The target is UPF0178 protein GND95_00750.

Target sequence: MENFRIIIDGDSCPVLKIIEDVSKEYNIKAIVFCSYAHVPNKRFDMEYKIVDSAPQSVDMTIMNHVKRDDIIVTQDYGLASLVLSKGARAISPNGNIYLNEQIDLLLYDRHLNSEIRRAGGRTKGPRKRNELDNAKFKKNLIKLIEQT

Starting binder sequence: MSEKIKKILKFLKKKMSPENYKVIEKVVKRLYKRAGDSPSGLKFLIEVILTLADILGGLDKEVEELINQ

All structures and binding outcomes described here are predictions from modeled target–binder complexes, not measurements.

In step 1, the binder with R30H/R34S is predicted to underperform the starting design, which remains the incumbent. Both swaps remove a long, positively charged side chain from the binder's helix 2. Neither design settles into a reliable position on the target, so contacts cannot explain the difference.

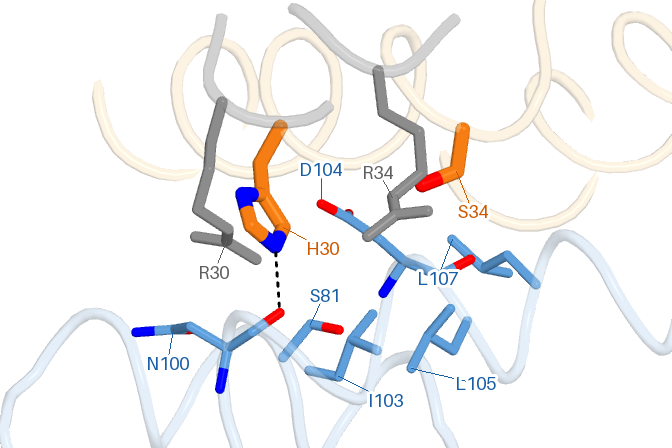
R30H/R34S near target Ser81, Asn100 and Asp104, with old side chains in gray, new ones in orange and target residues in blue. Only one of the repeated predictions is pictured each time, with dashes for its possible hydrogen bonds; the text counts only contacts that most of the models share.

In step 2, the modeled interface after V27K/R34Y is plausibly less stable. Helix 2 gains a charge at position 27 and trades one for an aromatic ring at position 34. The binder's placement stays uncertain, and the pair is dropped.

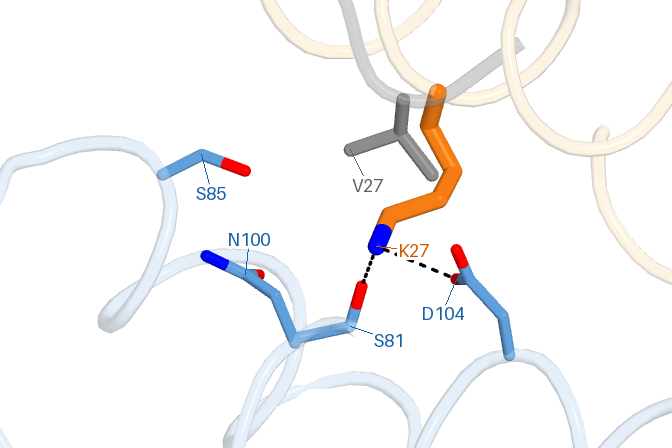
V27K with target Ser81, Ser85, Asn100 and Asp104.

In step 3, R30N is predicted to leave the binder less able to bind the target. Because this swap comes alone, it suggests that Arg30's length or charge is useful, although no partner can yet be assigned.

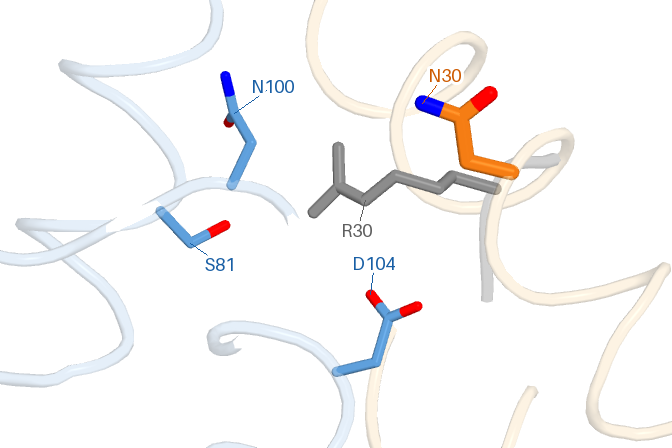
R30N with target Ser81, Asn100 and Asp104.

In step 4, if R34P/D54L is introduced, binding is expected to be impaired. Proline could disrupt helix 2, and leucine removes a charge from helix 3, but with no dependable pose the cause is unresolved.

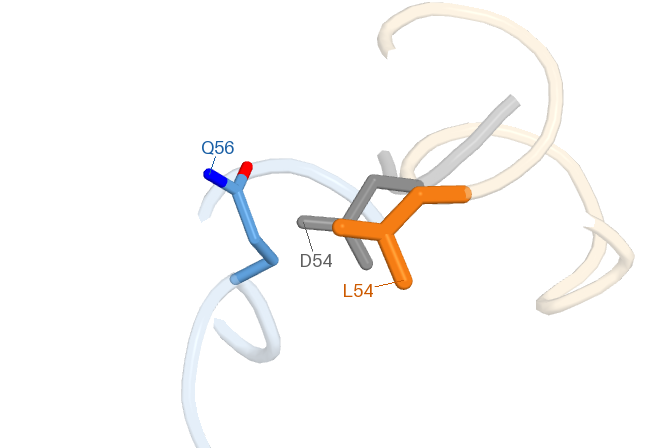
D54L with target Gln56.

In step 5, were the binder to take on L52F/L56R, the predicted result would be a loss of binding. Two helix 3 leucines give way to a bulkier ring and a charged side chain. Again the model yields no trustworthy contacts.

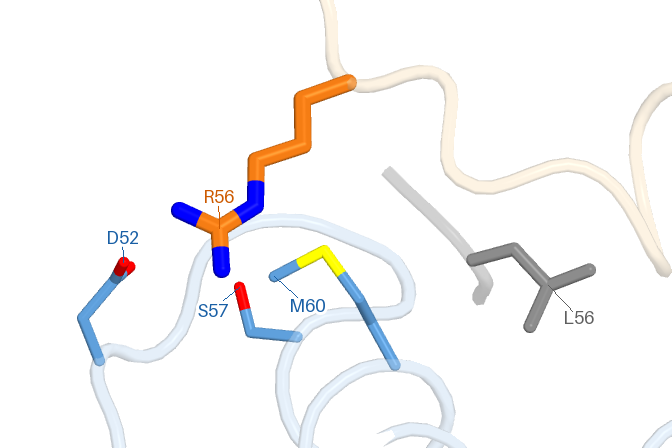
L56R with target Asp52, Ser57 and Met60, the old binder superposed on the new pose.

In step 6, the binder with E19K/F44L is predicted to underperform the incumbent, still the starting design. The swaps reverse a charge in helix 2 and remove an aromatic ring from helix 3, without establishing a clear binding mode.

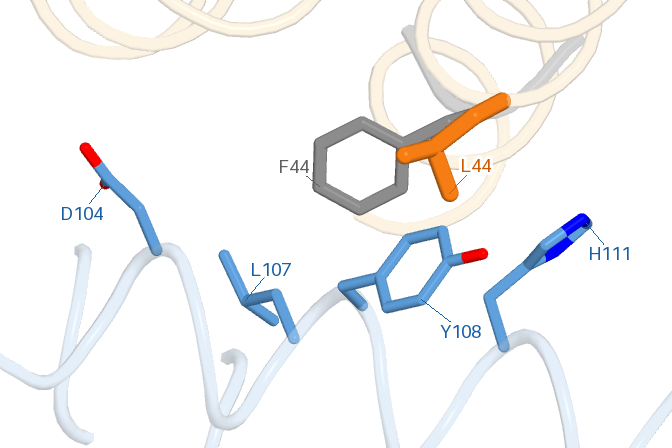
F44L with target Asp104, Leu107, Tyr108 and His111.

In step 7, the modeled interface after A35R/L56V is plausibly more stable, and this variant becomes the incumbent. The binder now adopts a defined pose. Its Arg35, in helix 2, lies against target Tyr108, while its Val56, in helix 3, rests on target Leu82. Arginine can reach an aromatic face that alanine cannot, and valine offers a compact nonpolar surface to leucine. Either swap, or both, may account for the gain.

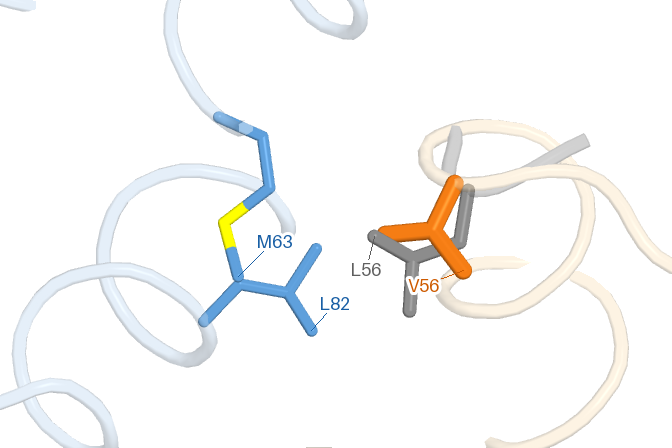
L56V with target Met63 and Leu82.

In step 8, V23A is predicted to leave the binder better able to bind the target, and it is kept. The binder's Val23, in helix 2, packs against target Met63, Leu82 and Ser85; Ala23 instead makes a backbone hydrogen bond to Ser85. Elsewhere, binder Asn20 gains hydrogen bonds to target Asn64 and Lys86, and binder Val27 meets target Ser81. The smaller side chain probably lets the helix sit closer, which would repay the lost packing.

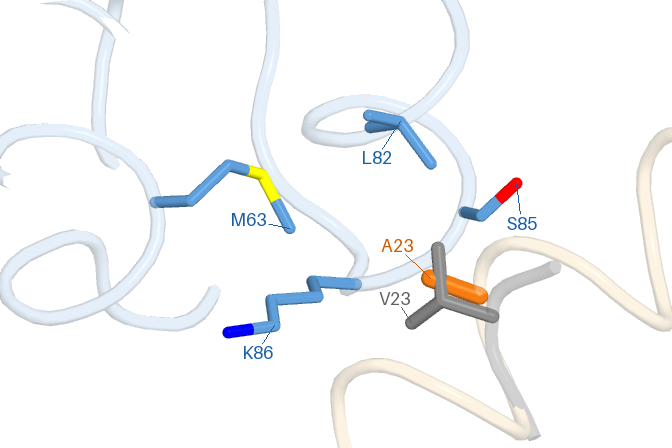
V23A with target Met63, Leu82, Ser85 and Lys86.

In step 9, if L52T/V56D is introduced, binding is expected to be severely impaired. In the incumbent, Leu52 covers target Gly78 and Leu82, and Val56 now contacts target Met63. Thr52 retains only Leu82, while Asp56 lies against target Met60. The binder also loses Ala23's hydrogen bond to Ser85, Asp54's to target Gln56 and Ile55's packing on Gly78. New contacts, including a hydrogen bond from binder Glu47 to target Ser114, do not compensate. Polar groups probably fit poorly here, since covering them strips away water without supplying a polar partner.

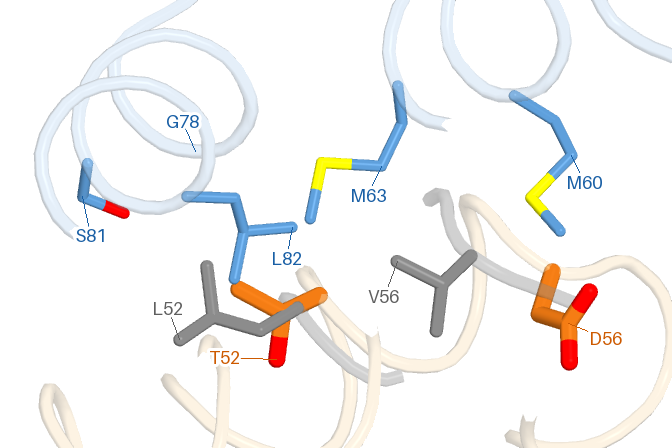
L52T/V56D with target Met60, Met63, Gly78, Ser81 and Leu82.

In step 10, were the binder to take on I55S/V56W, the predicted result would be weaker binding, so the incumbent stands. Its Ile55, in helix 3, packs against target Asp59, Gly78, Leu79 and Leu82, whereas Ser55 makes only a backbone-to-backbone hydrogen bond with target Met60. Trp56 spreads beyond target Met63 onto Met60 and Leu82, but binder Arg34 stops packing on target Asp104, and the bond from binder Asp54 to target Gln56 disappears. The large ring may shift the binder, or simply fail to replace what isoleucine provides.

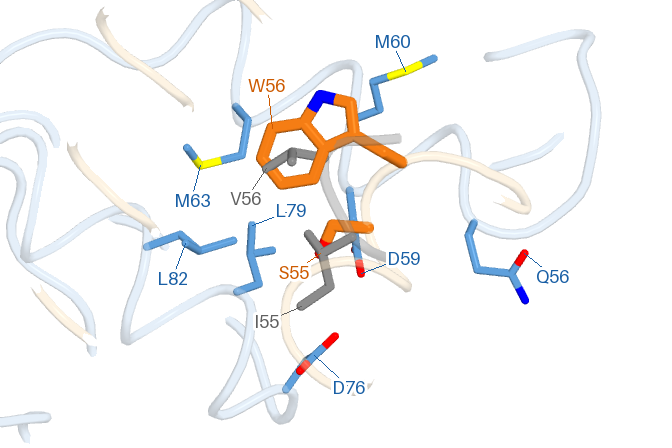
I55S/V56W with target Asp59, Met60, Met63, Leu79 and Leu82.

In step 11, the binder with E47D/T51N is predicted to outbind the incumbent and replaces it. Both positions lie in helix 3. Like Glu47, Asp47 packs against and hydrogen-bonds to target His111, and it remains close to the like-charged target Glu115, but it adds a salt bridge to target Arg118. Thr51 only grazes target Arg110, whereas Asn51 hydrogen-bonds to it. Better pairing with these arginines plausibly outweighs the loss of binder Asn20's bond to target Asn64 and binder Lys43's packing on His111. The separate effects of the swaps are unknown.

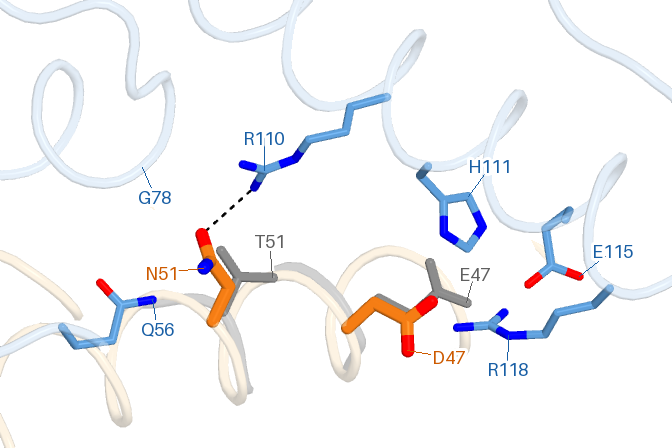
E47D/T51N with target Arg110, His111, Glu115 and Arg118.

In step 12, the modeled interface after I55V is plausibly about as stable as before, and the incumbent keeps Ile55. The shorter valine holds on to target Leu79 and Leu82 but gives up Asp59 and Gly78, and binder Val56 leaves target Met63. In exchange, binder Asn20 regains its bond to target Asn64, while binder Ile24 and Asp54 pack on target Leu82 and Gln56, respectively. Nonpolar contact with the leucines may be what matters most at position 55.

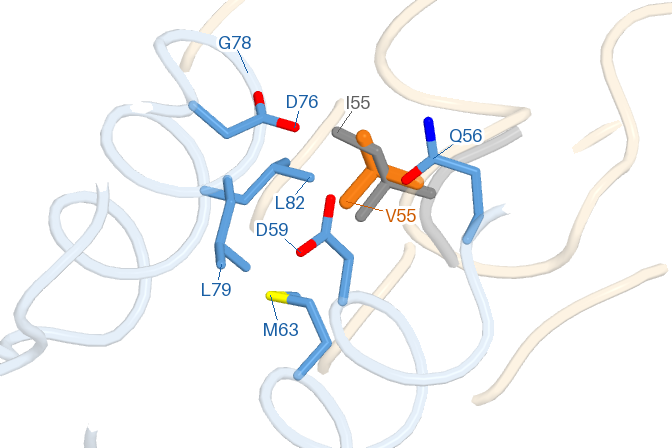
I55V with target Asp59, Gly78, Leu79 and Leu82.

In step 13, I24R is predicted to leave the binder far less able to bind the target, and it is rejected. The binder's Ile24, in helix 2, makes only glancing contact with target Leu82, yet with arginine there the model no longer finds a reliable pose. So light a contact does not explain the drop. A long, charged side chain may be hard to accommodate beside the nonpolar patch, or may disturb the binder's own packing.

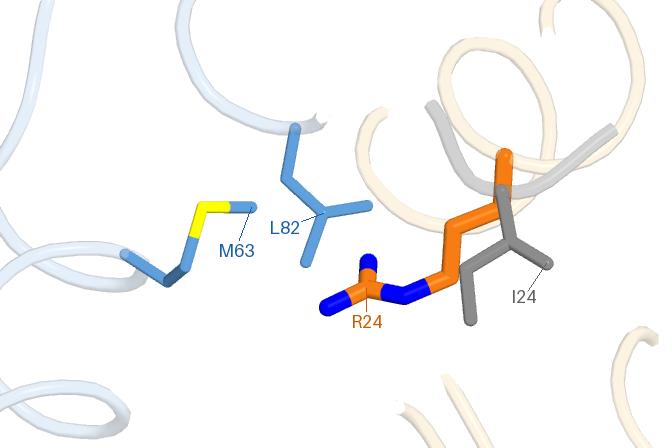
I24R with target Met63 and Leu82, the variant superposed on the earlier design's pose.

In step 14, if V27T/R35I is introduced, binding is expected to be impaired, and neither swap is kept. Thr27 converts Val27's packing on target Ser81 into a hydrogen bond, while Ile35 loses Arg35's contact with target Tyr108 and finds no lasting substitute. This is consistent with a need for reach at position 35, though threonine may also carry a cost.

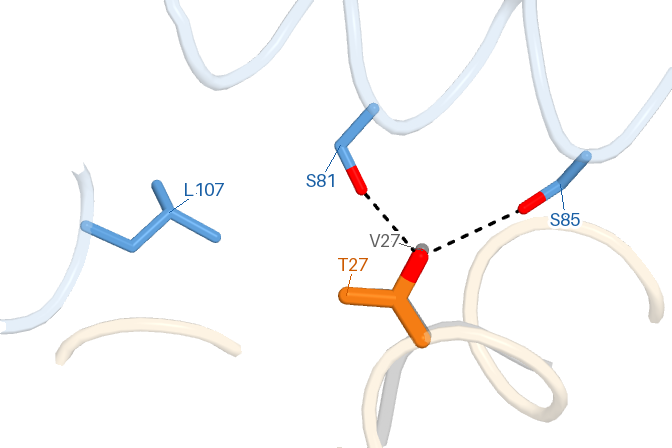
V27T with target Ser81, Ser85 and Leu107.

In step 15, were the binder to take on D37L/V56L, the predicted result would be a loss of binding, leaving the incumbent unchanged. Position 37, in a binder loop, makes no persistent target contact with either residue. Leu56 adds target Leu82 to the Met63 contact made by valine, but binder Asn20 loses its bond to target Lys86, and binder Ile55 comes off target Leu79. Extra bulk at position 56 may displace neighboring contacts, though an effect of the loop swap cannot be excluded.

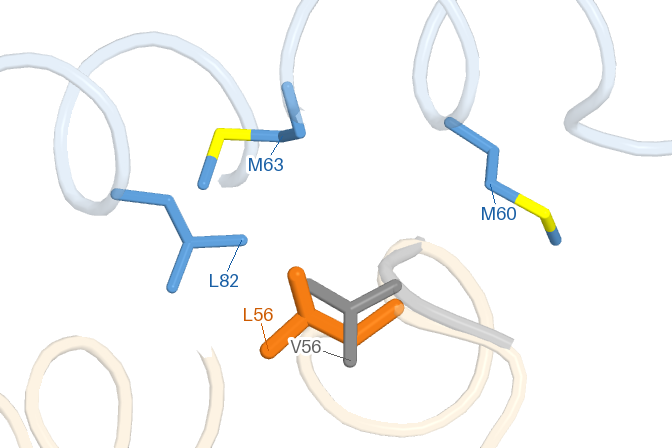
V56L with target Met60, Met63 and Leu82.

In step 16, the binder with V27M/D47S is predicted to underperform the incumbent by a wide margin and is discarded. Met27 reaches past target Ser81 to Leu107, but binder Ala23 and Lys26 both lose their hold on target Ser85. Ser47 keeps the hydrogen bond to target His111 while giving up the packing there and the salt bridge to target Arg118. Relief from repulsion by target Glu115 is evidently not enough. Methionine may lever helix 2 away just as serine weakens the grip of helix 3.

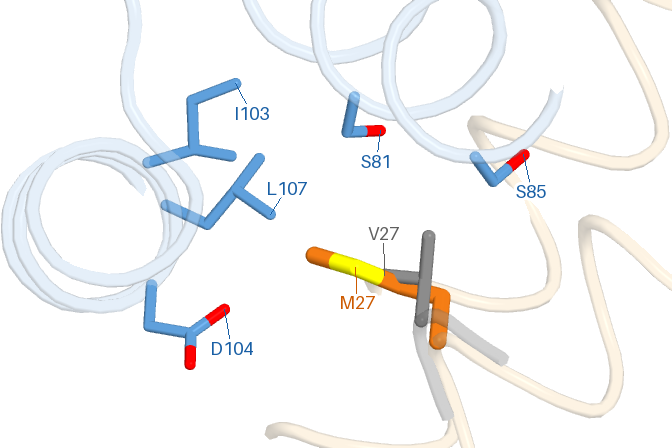
V27M with target Ser81, Ser85 and Leu107.

In step 17, the modeled interface after G41A/L59F is plausibly more stable, and both swaps are kept. Neither binder position, 41 in helix 3 or 59 in helix 4, touches the target consistently before or after, and binder Val56 loses its contact with target Met63. The contacts therefore do not explain the gain. Alanine favors helix formation more than glycine does, and phenylalanine might improve the binder's internal packing.

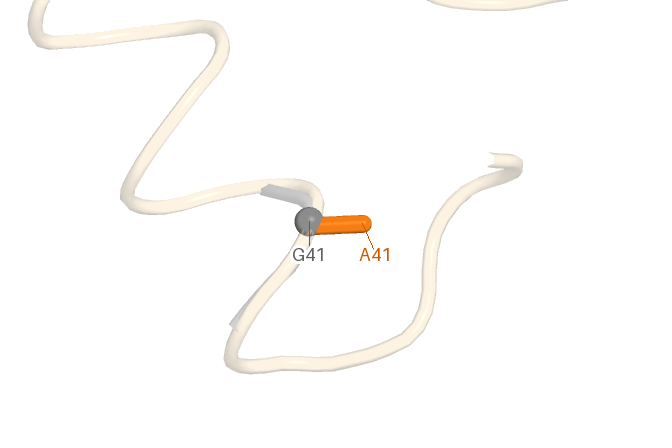
G41A, with no target residue close enough to be drawn.

This variant is the best overall. It carries V23A/A35R/G41A/E47D/T51N/L56V/L59F, has a confidently modeled interface and is predicted to bind far better than the starting design.

Final binder sequence: MSEKIKKILKFLKKKMSPENYKAIEKVVKRLYKRRGDSPSALKFLIDVILNLADIVGGFDKEVEELINQ

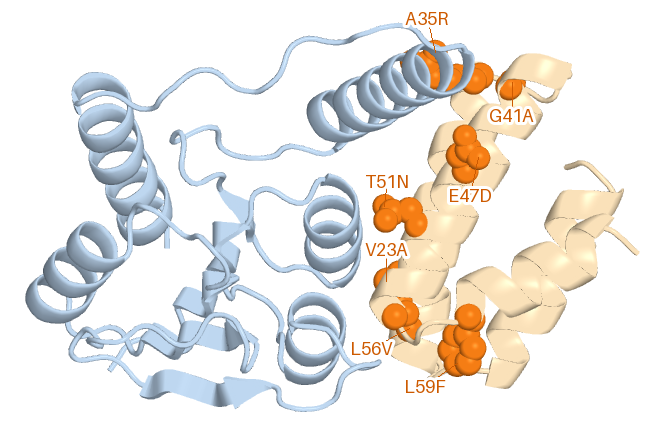
The final complex, with the target in pale blue, the binder in pale orange and side chains that differ from the start as orange spheres.

For this target, the predictions favor a binder whose helices 2 and 3 combine nonpolar packing with well-placed polar partners. The target patch of Gly78, Leu79 and Leu82 suits aliphatic side chains, with leucine at binder position 52 and isoleucine or valine at 55. Compact residues, Ala23 and Val27, appear to let helix 2 approach target Ser81 and Ser85, with binder Lys26 bonding to the Ser85 backbone and binder Asn20 to target Asn64 and Lys86.

Along the target helix running from Asp104 to Arg118, the models favor complementary charges and broad side chains. Binder Arg30 and Arg34 form salt bridges with target Asp104, binder Lys43 with target Glu115, and binder Asp47 with target Arg118. The binder's Asn51 hydrogen-bonds to target Arg110, its Arg35 lies on target Tyr108, and its Phe44 covers target Leu107, Tyr108 and His111.

The predictions argue against arginine at binder position 24 and against asparagine in place of Arg30. More tentatively, because these swaps come in pairs, they disfavor small polar residues at 52 and 55, charge or extra bulk at 27 and 56, and removal of the charges at 34, 35 and 47 or the ring at 44. Extra local packing is a poor guide when it comes at the cost of contacts elsewhere.